User: This is a minibinder designed against a TetR-family transcriptional regulator from Flavobacteriia. How does it sit on the target?

Target: MTRKKQILQTAALLFKERGYSAVTMRDLAAAMDMKAASLYNHISGKQEILATLILEVAHEFTTGMDAVELDDKSAFAKAEQLILLHIKIALEYTNALAVLNTDWMHLEGAAYQEYILLRKTYELDFKKILQSGISTGEFKNISVETMLFNLLSTLRSIYLWIPKKSATEVADLKKELPQILLTGISS

Starting design: SRAEIEKALRRGAVLLAMESDETDEAGARALIREYLEAVGAPDVDPELFEELVRRYLRFGKRKLEQR

This is the structural model for those sequences.
């Protein structure tokens, strides 16, 4: 693992625990047992760290949505794949996903614009899958906005409790959460 | 690593879409080809090339819809 990756991992944990605004470069240097000057050999500042953490996770969601769109599957099956994608990312990017959820508004400049475009595109693509399911009769003919709100409210909250789960509980969640979330909207 | 290069290329397609208003598929293919040459990756796998073109077109469309 490169030194930059070690810095990013430690920063993600500190941002998650204390919030982006409360963590200084000096705090990060102390947590790394480094001088602050040595950190600056690898990164330009706190904003670069925040942008790197958030955009890596946002692009994982984007790549996952791309894969779902390529599958020739029903809207129901695609919605299941997206629920599993959220669980996977919550497991793989535990701290960075928490930072994305709590600190995205601290992004500046081009990084902020990139994140907003990625987030909005993901939401619109999810909505299109739901609308497709309404059109085919797989989903109830009710507000797609309400369906999206219900699904994303749950999926964007799982980062708070998935890390506390055993491997057995995660396996059960992967099986059960799609059924719980999709039964209420299925025709 | 190869995985890191591919991640960078995928992000690059989005960044290119943020900067360009080209919406034609043939034009998008030309832009992606030029981008790949500029970053020293002209021989990407054909499946990845098609993925980058689709990503460019999708995000370009979304960007224009938000104007």
């Amino acid at each position: 693992m490169t030194r930059k990756k070690q810095i990013l991992q430690t920063a993600a944990l500190l941002f998650k625990e204390r919030g982006y605004s409360a963590v200084t470069m000096r705090d990060l240097a102390a947590a790394m047992d480094m001088k602050a000057a040595s950190l600056y050999n690898h990164i330009s500042g706190k904003q670069e760290i925040l942008a790197t953490l958030i955009l890596e996770v946002a692009h994982e969601f984007t790549t996952g949505m791309d894969a779902v769109e390529l599958d020739d599957k029903s809207a129901f099956a695609k919605a299941e794949q997206l629920i599993l994608l959220h669980i996977k990312i919550a497991l793989e990017y535990t701290n960075a996903l928490a930072v994305l959820n709590t600190d995205w508004m601290h992004l500046e400049g081009a990084a902020y614009q990139e994140y907003i475009l990625l987030r909005k595109t993901y939401e619109l693509d999810f909505k299109k899958i739901l609308q497709s399911g309404i059109s085919t009769g797989e989903f109830k003919n009710i507000s797609v906005e309400t369906m999206l709100f219900n699904l994303l409210s749950t999926l964007r909250s799982i980062y708070l409790w998935i890390p506390k789960k055993s491997a057995t509980e995660v396996a059960d969640l992967k099986k059960e959460l799609p059924q719980i979330l999709l039964t209420g909207i299925s025709s | 690593s190869r995985a890191e290069i591919e991640k960078a290329l995928r992000r690059g397609a989005v960044l290119l879409a943020m900067e360009s208003d080209e919406t034609d598929e043939a034009g998008a293919r030309a832009l992606i080809r030029e981008y790949l040459e500029a970053v020293g990756a002209p021989d990407v796998d054909p499946e990845l090339f098609e993925e980058l073109v689709r990503r460019y077109l999708r995000f370009g469309k979304r960007k224009l819809e938000q104007r």

Expert: Its first and third helices lie against a largely helical surface, pairing basic side chains with target acids and nonpolar ones with a patch around the target's Leu117 and Leu118. Every structure and binding outcome here is a prediction, with no measurement behind it.

User: Is binding impaired by K7E?

Expert: Yes, it is predicted to be badly impaired. The binder's Lys7, in helix 1, forms salt bridges with the target's Glu56 and Glu60. With glutamate there, no reliable pose emerges, probably because attraction becomes repulsion.

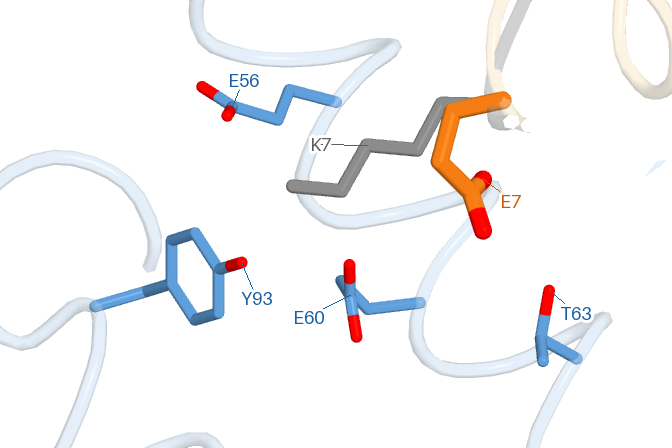
K7E near the target's Glu56 and Glu60, with the old side chain gray, the new one orange and target residues blue. These views use one predicted model apiece and draw its polar contacts as dashes; the text follows the consensus of the predictions, so the two can differ.

User: Before I order F59H, does it hurt binding?

Expert: Yes, predicted binding suffers greatly. Phe59, in the binder's helix 3, rests against the target's Thr62, Leu117, Leu118 and Thr121. The smaller, more polar histidine loses Thr62. Elsewhere, binder Arg54 gains a salt bridge to target Asp66, and binder Gln66 leaves target Lys120. Poorer packing may contribute in this sequence.

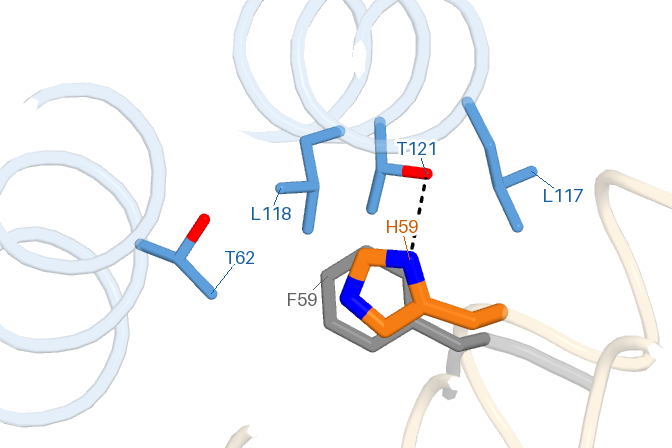
F59H beside the target's Thr62, Leu117, Leu118 and Thr121.

User: How does binding shift, if at all, with R55N plus R62L?

Expert: The prediction shifts sharply downward. In helix 3, binder Arg55 hydrogen-bonds to target Thr63 and pairs with Asp66, while binder Arg62 touches target Thr121 and Leu124 and pairs with Asp125. The variant has no dependable pose. Losing positive charge is a plausible cause, but neither edit can be singled out.

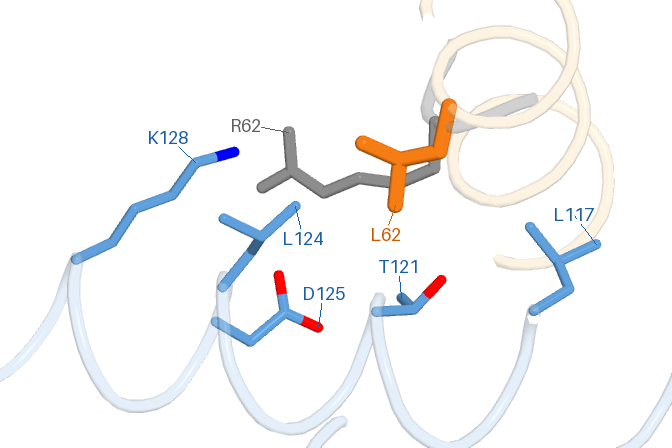
R62L near the target's Thr121, Leu124 and Asp125.

User: Can I order F59H with G60K without worrying about losing binding?

Expert: No, expected binding drops steeply. The binder's Gly60 makes no lasting target contact, and with both edits the complex cannot be modelled confidently. F59H alone already does poorly in this parent sequence, so the lysine's part is unclear.

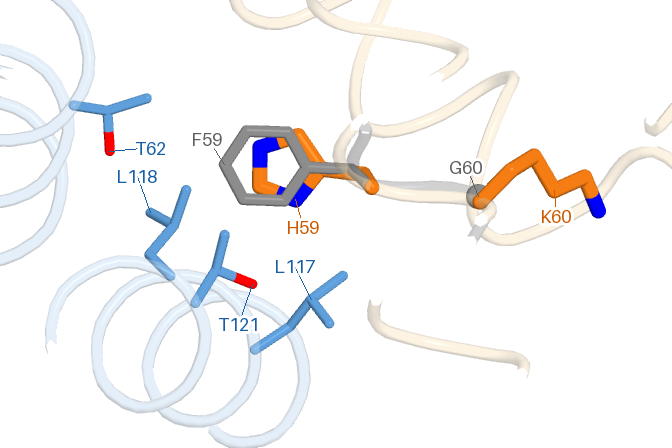
F59H and G60K laid onto the earlier design's pose, near the target's Thr62, Leu117, Leu118 and Thr121.

User: Is the E51Q variant a worse binder than the parent sequence?

Expert: No, it is predicted to bind about the same. Binder Glu51, in helix 3, sits near the like-charged target Asp66, whereas glutamine makes no steady contact. Removing that repulsion apparently matters little here, and the parent sequence stays.

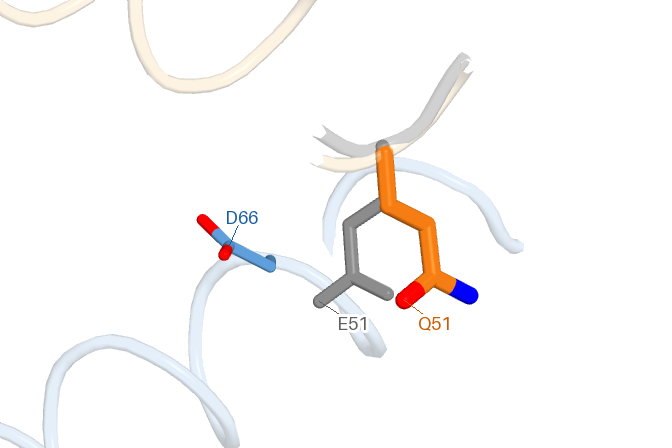
E51Q near the target's Asp66.

User: Does M18E impair binding?

Expert: Yes, severely, by the prediction. Met18, in the binder's helix 1, lies against the target's Gln113, Glu114 and Leu117. Glutamate leaves no convincing pose, perhaps because a charge suits this packing site poorly, especially beside another acid.

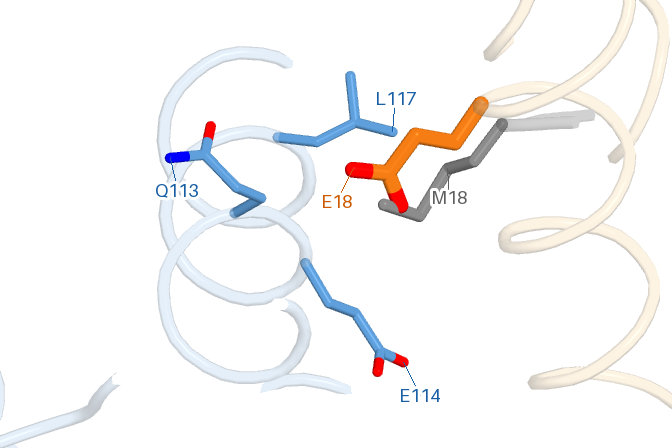
M18E beside the target's Gln113, Glu114 and Leu117.

User: Before F59Y goes on the order sheet, does it hurt binding?

Expert: Yes, modelled binding suffers. Tyrosine keeps phenylalanine's contacts with the target's Thr62, Leu117, Leu118 and Thr121, and binder Glu51 no longer sits close to target Asp66. The contacts don't explain the decline, though the added hydroxyl may be awkward to accommodate.

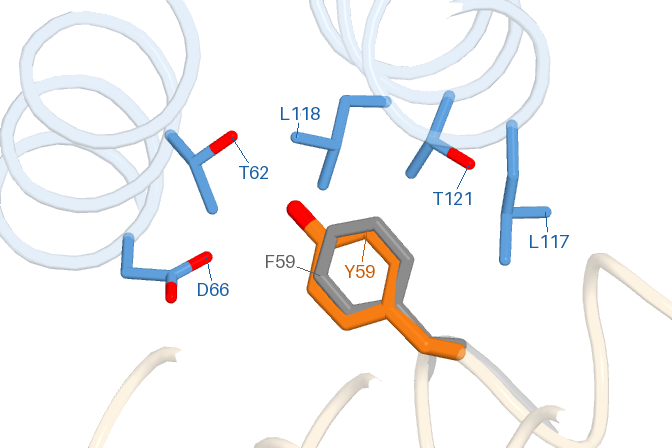
F59Y among the target's Thr62, Leu117, Leu118 and Thr121.

User: Which way does binding move with R54I, if at all?

Expert: It moves downward in the prediction. The binder's Arg54, in helix 3, leans on the target's Leu70, and isoleucine loses that contact. Although nonpolar, it is probably too short to reach.

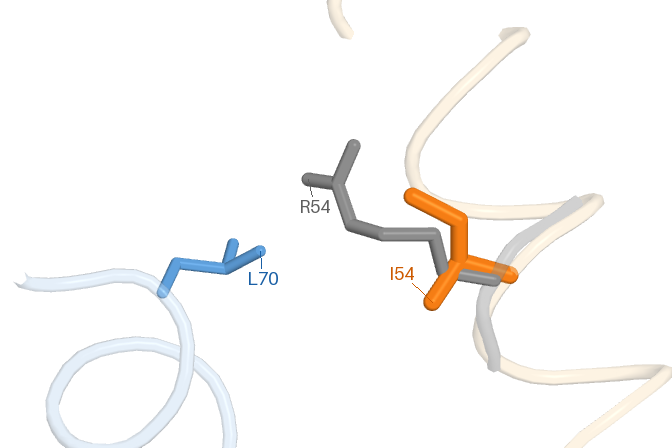
R54I near the target's Leu70.

User: Can I order R62K without risking binding?

Expert: No, binding is predicted to fall a long way. Like arginine, lysine touches the target's Thr121 and Leu124 and sits near the like-charged Lys128, but it lacks the salt bridge to Asp125. Binder Gln66 also leaves target Lys120. Charge alone seems insufficient, so arginine's reach and flat tip may matter.

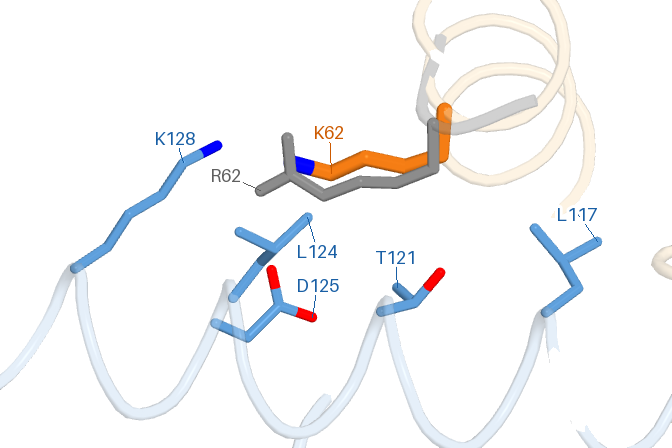
R62K near the target's Thr121, Leu124, Asp125 and Lys128.

User: Does M18K make a worse binder than the parent sequence?

Expert: Yes, a much worse one, as modelled. Methionine's packing against the target's Gln113, Glu114 and Leu117 gives way to an uncertain pose. Since both charges fare badly, this position probably needs nonpolar packing.

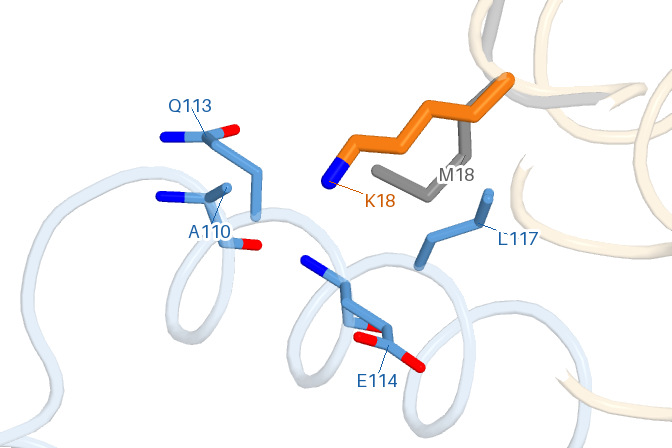
M18K laid onto the earlier design's pose, near the target's Gln113, Glu114 and Leu117.

User: Is binding impaired by Q66M?

Expert: Not at all; it is predicted to be enhanced. The binder's Gln66, at the end of helix 3, touches the target's Lys120. Methionine keeps that contact and adds Leu117, likely extending the nonpolar interface. This variant becomes the parent sequence.

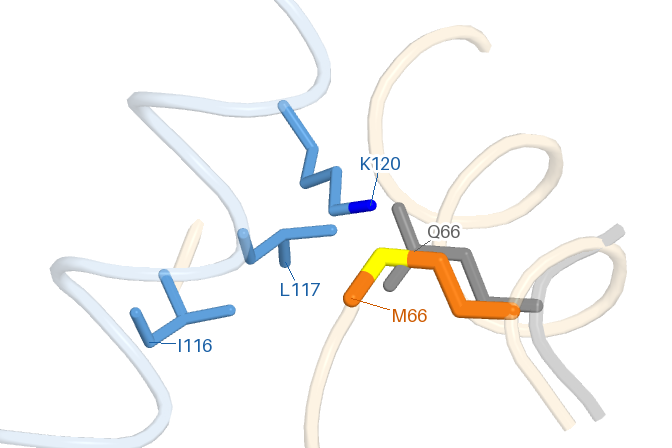
Q66M beside the target's Ile116, Leu117 and Lys120.

User: Before I order E34S, tell me: does it hurt binding?

Expert: No, it is computed to be essentially neutral. Position 34 lies in the binder's helix 2, where neither glutamate nor serine keeps contact with the target. The edit is not carried forward.

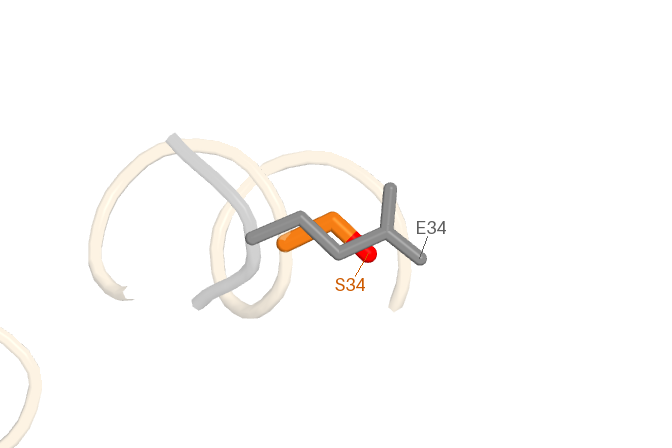
E34S, with no target residue close enough to be drawn.

User: How does binding shift, if at all, with E51Q and F59H together?

Expert: It shifts upward in the prediction, and both edits join Q66M in the parent sequence. Binder Gln51 sheds the repulsion with target Asp66 and only grazes Leu70. Binder His59 keeps target Leu117 and Thr121 but loses Thr62 and Leu118. These contacts don't explain the gain, and neither edit helped alone before Met66 was present. Their effects seem to depend on the surrounding sequence, so neither earns separate credit.

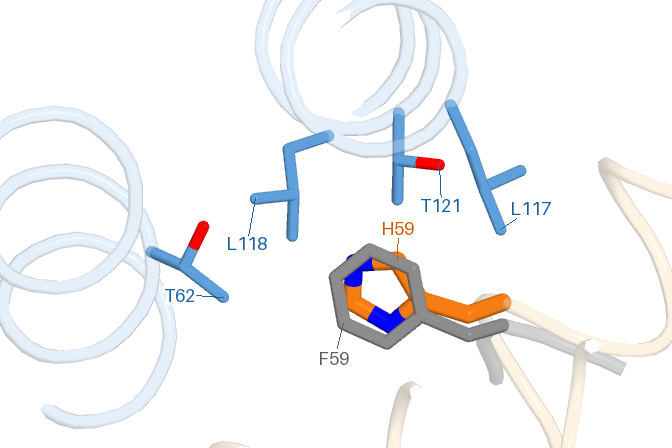
F59H near the target's Thr62, Leu117, Leu118 and Thr121.

User: Can I order R11N without worrying about losing binding?

Expert: No, predicted binding drops heavily. Arg11, in the binder's helix 1, rests on the target's His59 and forms a salt bridge with Glu114. Asparagine yields no trustworthy pose, presumably lacking the length and charge for those roles.

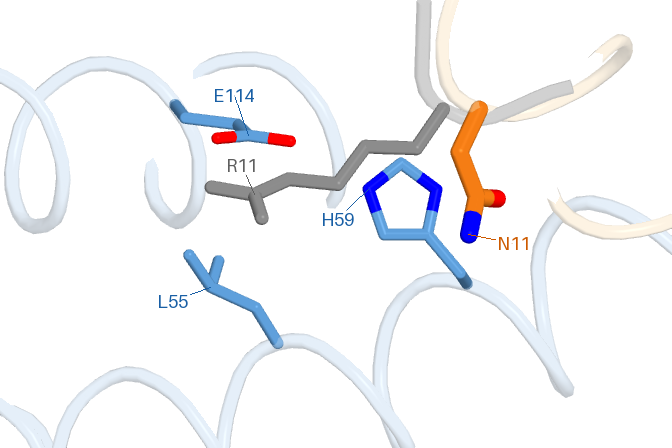
R11N near the target's His59 and Glu114.

User: With G12A and K63Y, is this a worse binder than the parent sequence?

Expert: No, it is expected to bind about the same. Binder position 12, in helix 1, makes no steady contact either way. In helix 3, Tyr63 settles against target Leu117, which Lys63 only brushes. Binder Met66 also gains target Ile116, and binder Lys61 no longer sits near target Lys128. These changes bring no clear benefit, so neither edit is kept.

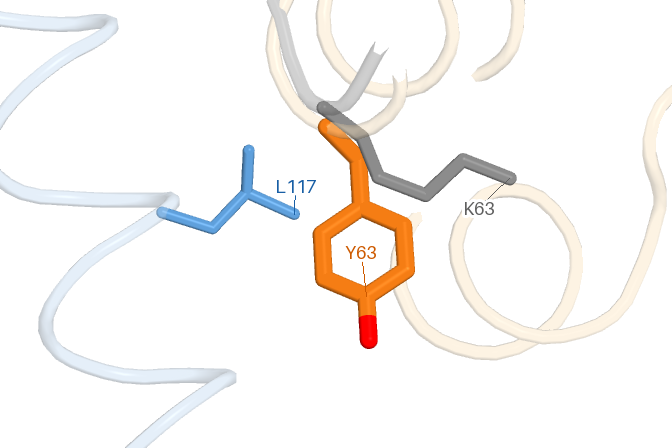
K63Y beside the target's Leu117.

User: Which design is best overall, and what does this target want?

Expert: The best carries E51Q, F59H and Q66M. It is predicted to bind far better than the starting design, with a confidently modelled interface.

Final design: SRAEIEKALRRGAVLLAMESDETDEAGARALIREYLEAVGAPDVDPELFEQLVRRYLRHGKRKLEMR

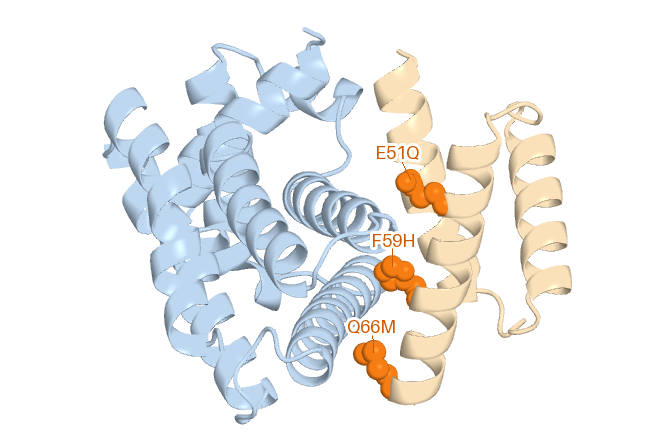
The final complex, with the target pale blue, the binder pale orange and side chains that differ from the start as orange spheres.

The predictions favor long, basic binder side chains facing the target's acids: Lys7 at Glu56 and Glu60, Arg11 at Glu114, Arg55 at Asp66, and Arg58, never edited, at Asp66, Glu69 and Asp125. They favor arginine at binder positions 54 and 62 too, apparently for packing, since Arg54 reaches target Leu70 and Arg62 ends up against target Leu117, Thr121 and Leu124 without its original salt bridge.

Around the target's Leu117 and Lys120, flexible nonpolar side chains do well, namely binder Met18 and Met66. Binder position 59 depends on context: phenylalanine beats tyrosine and histidine in the starting design, while histidine is favored only alongside Gln51 and Met66. The predictions argue against an acid at binder position 7, either charge at 18, and shorter replacements for the arginines at 11, 54 and 62.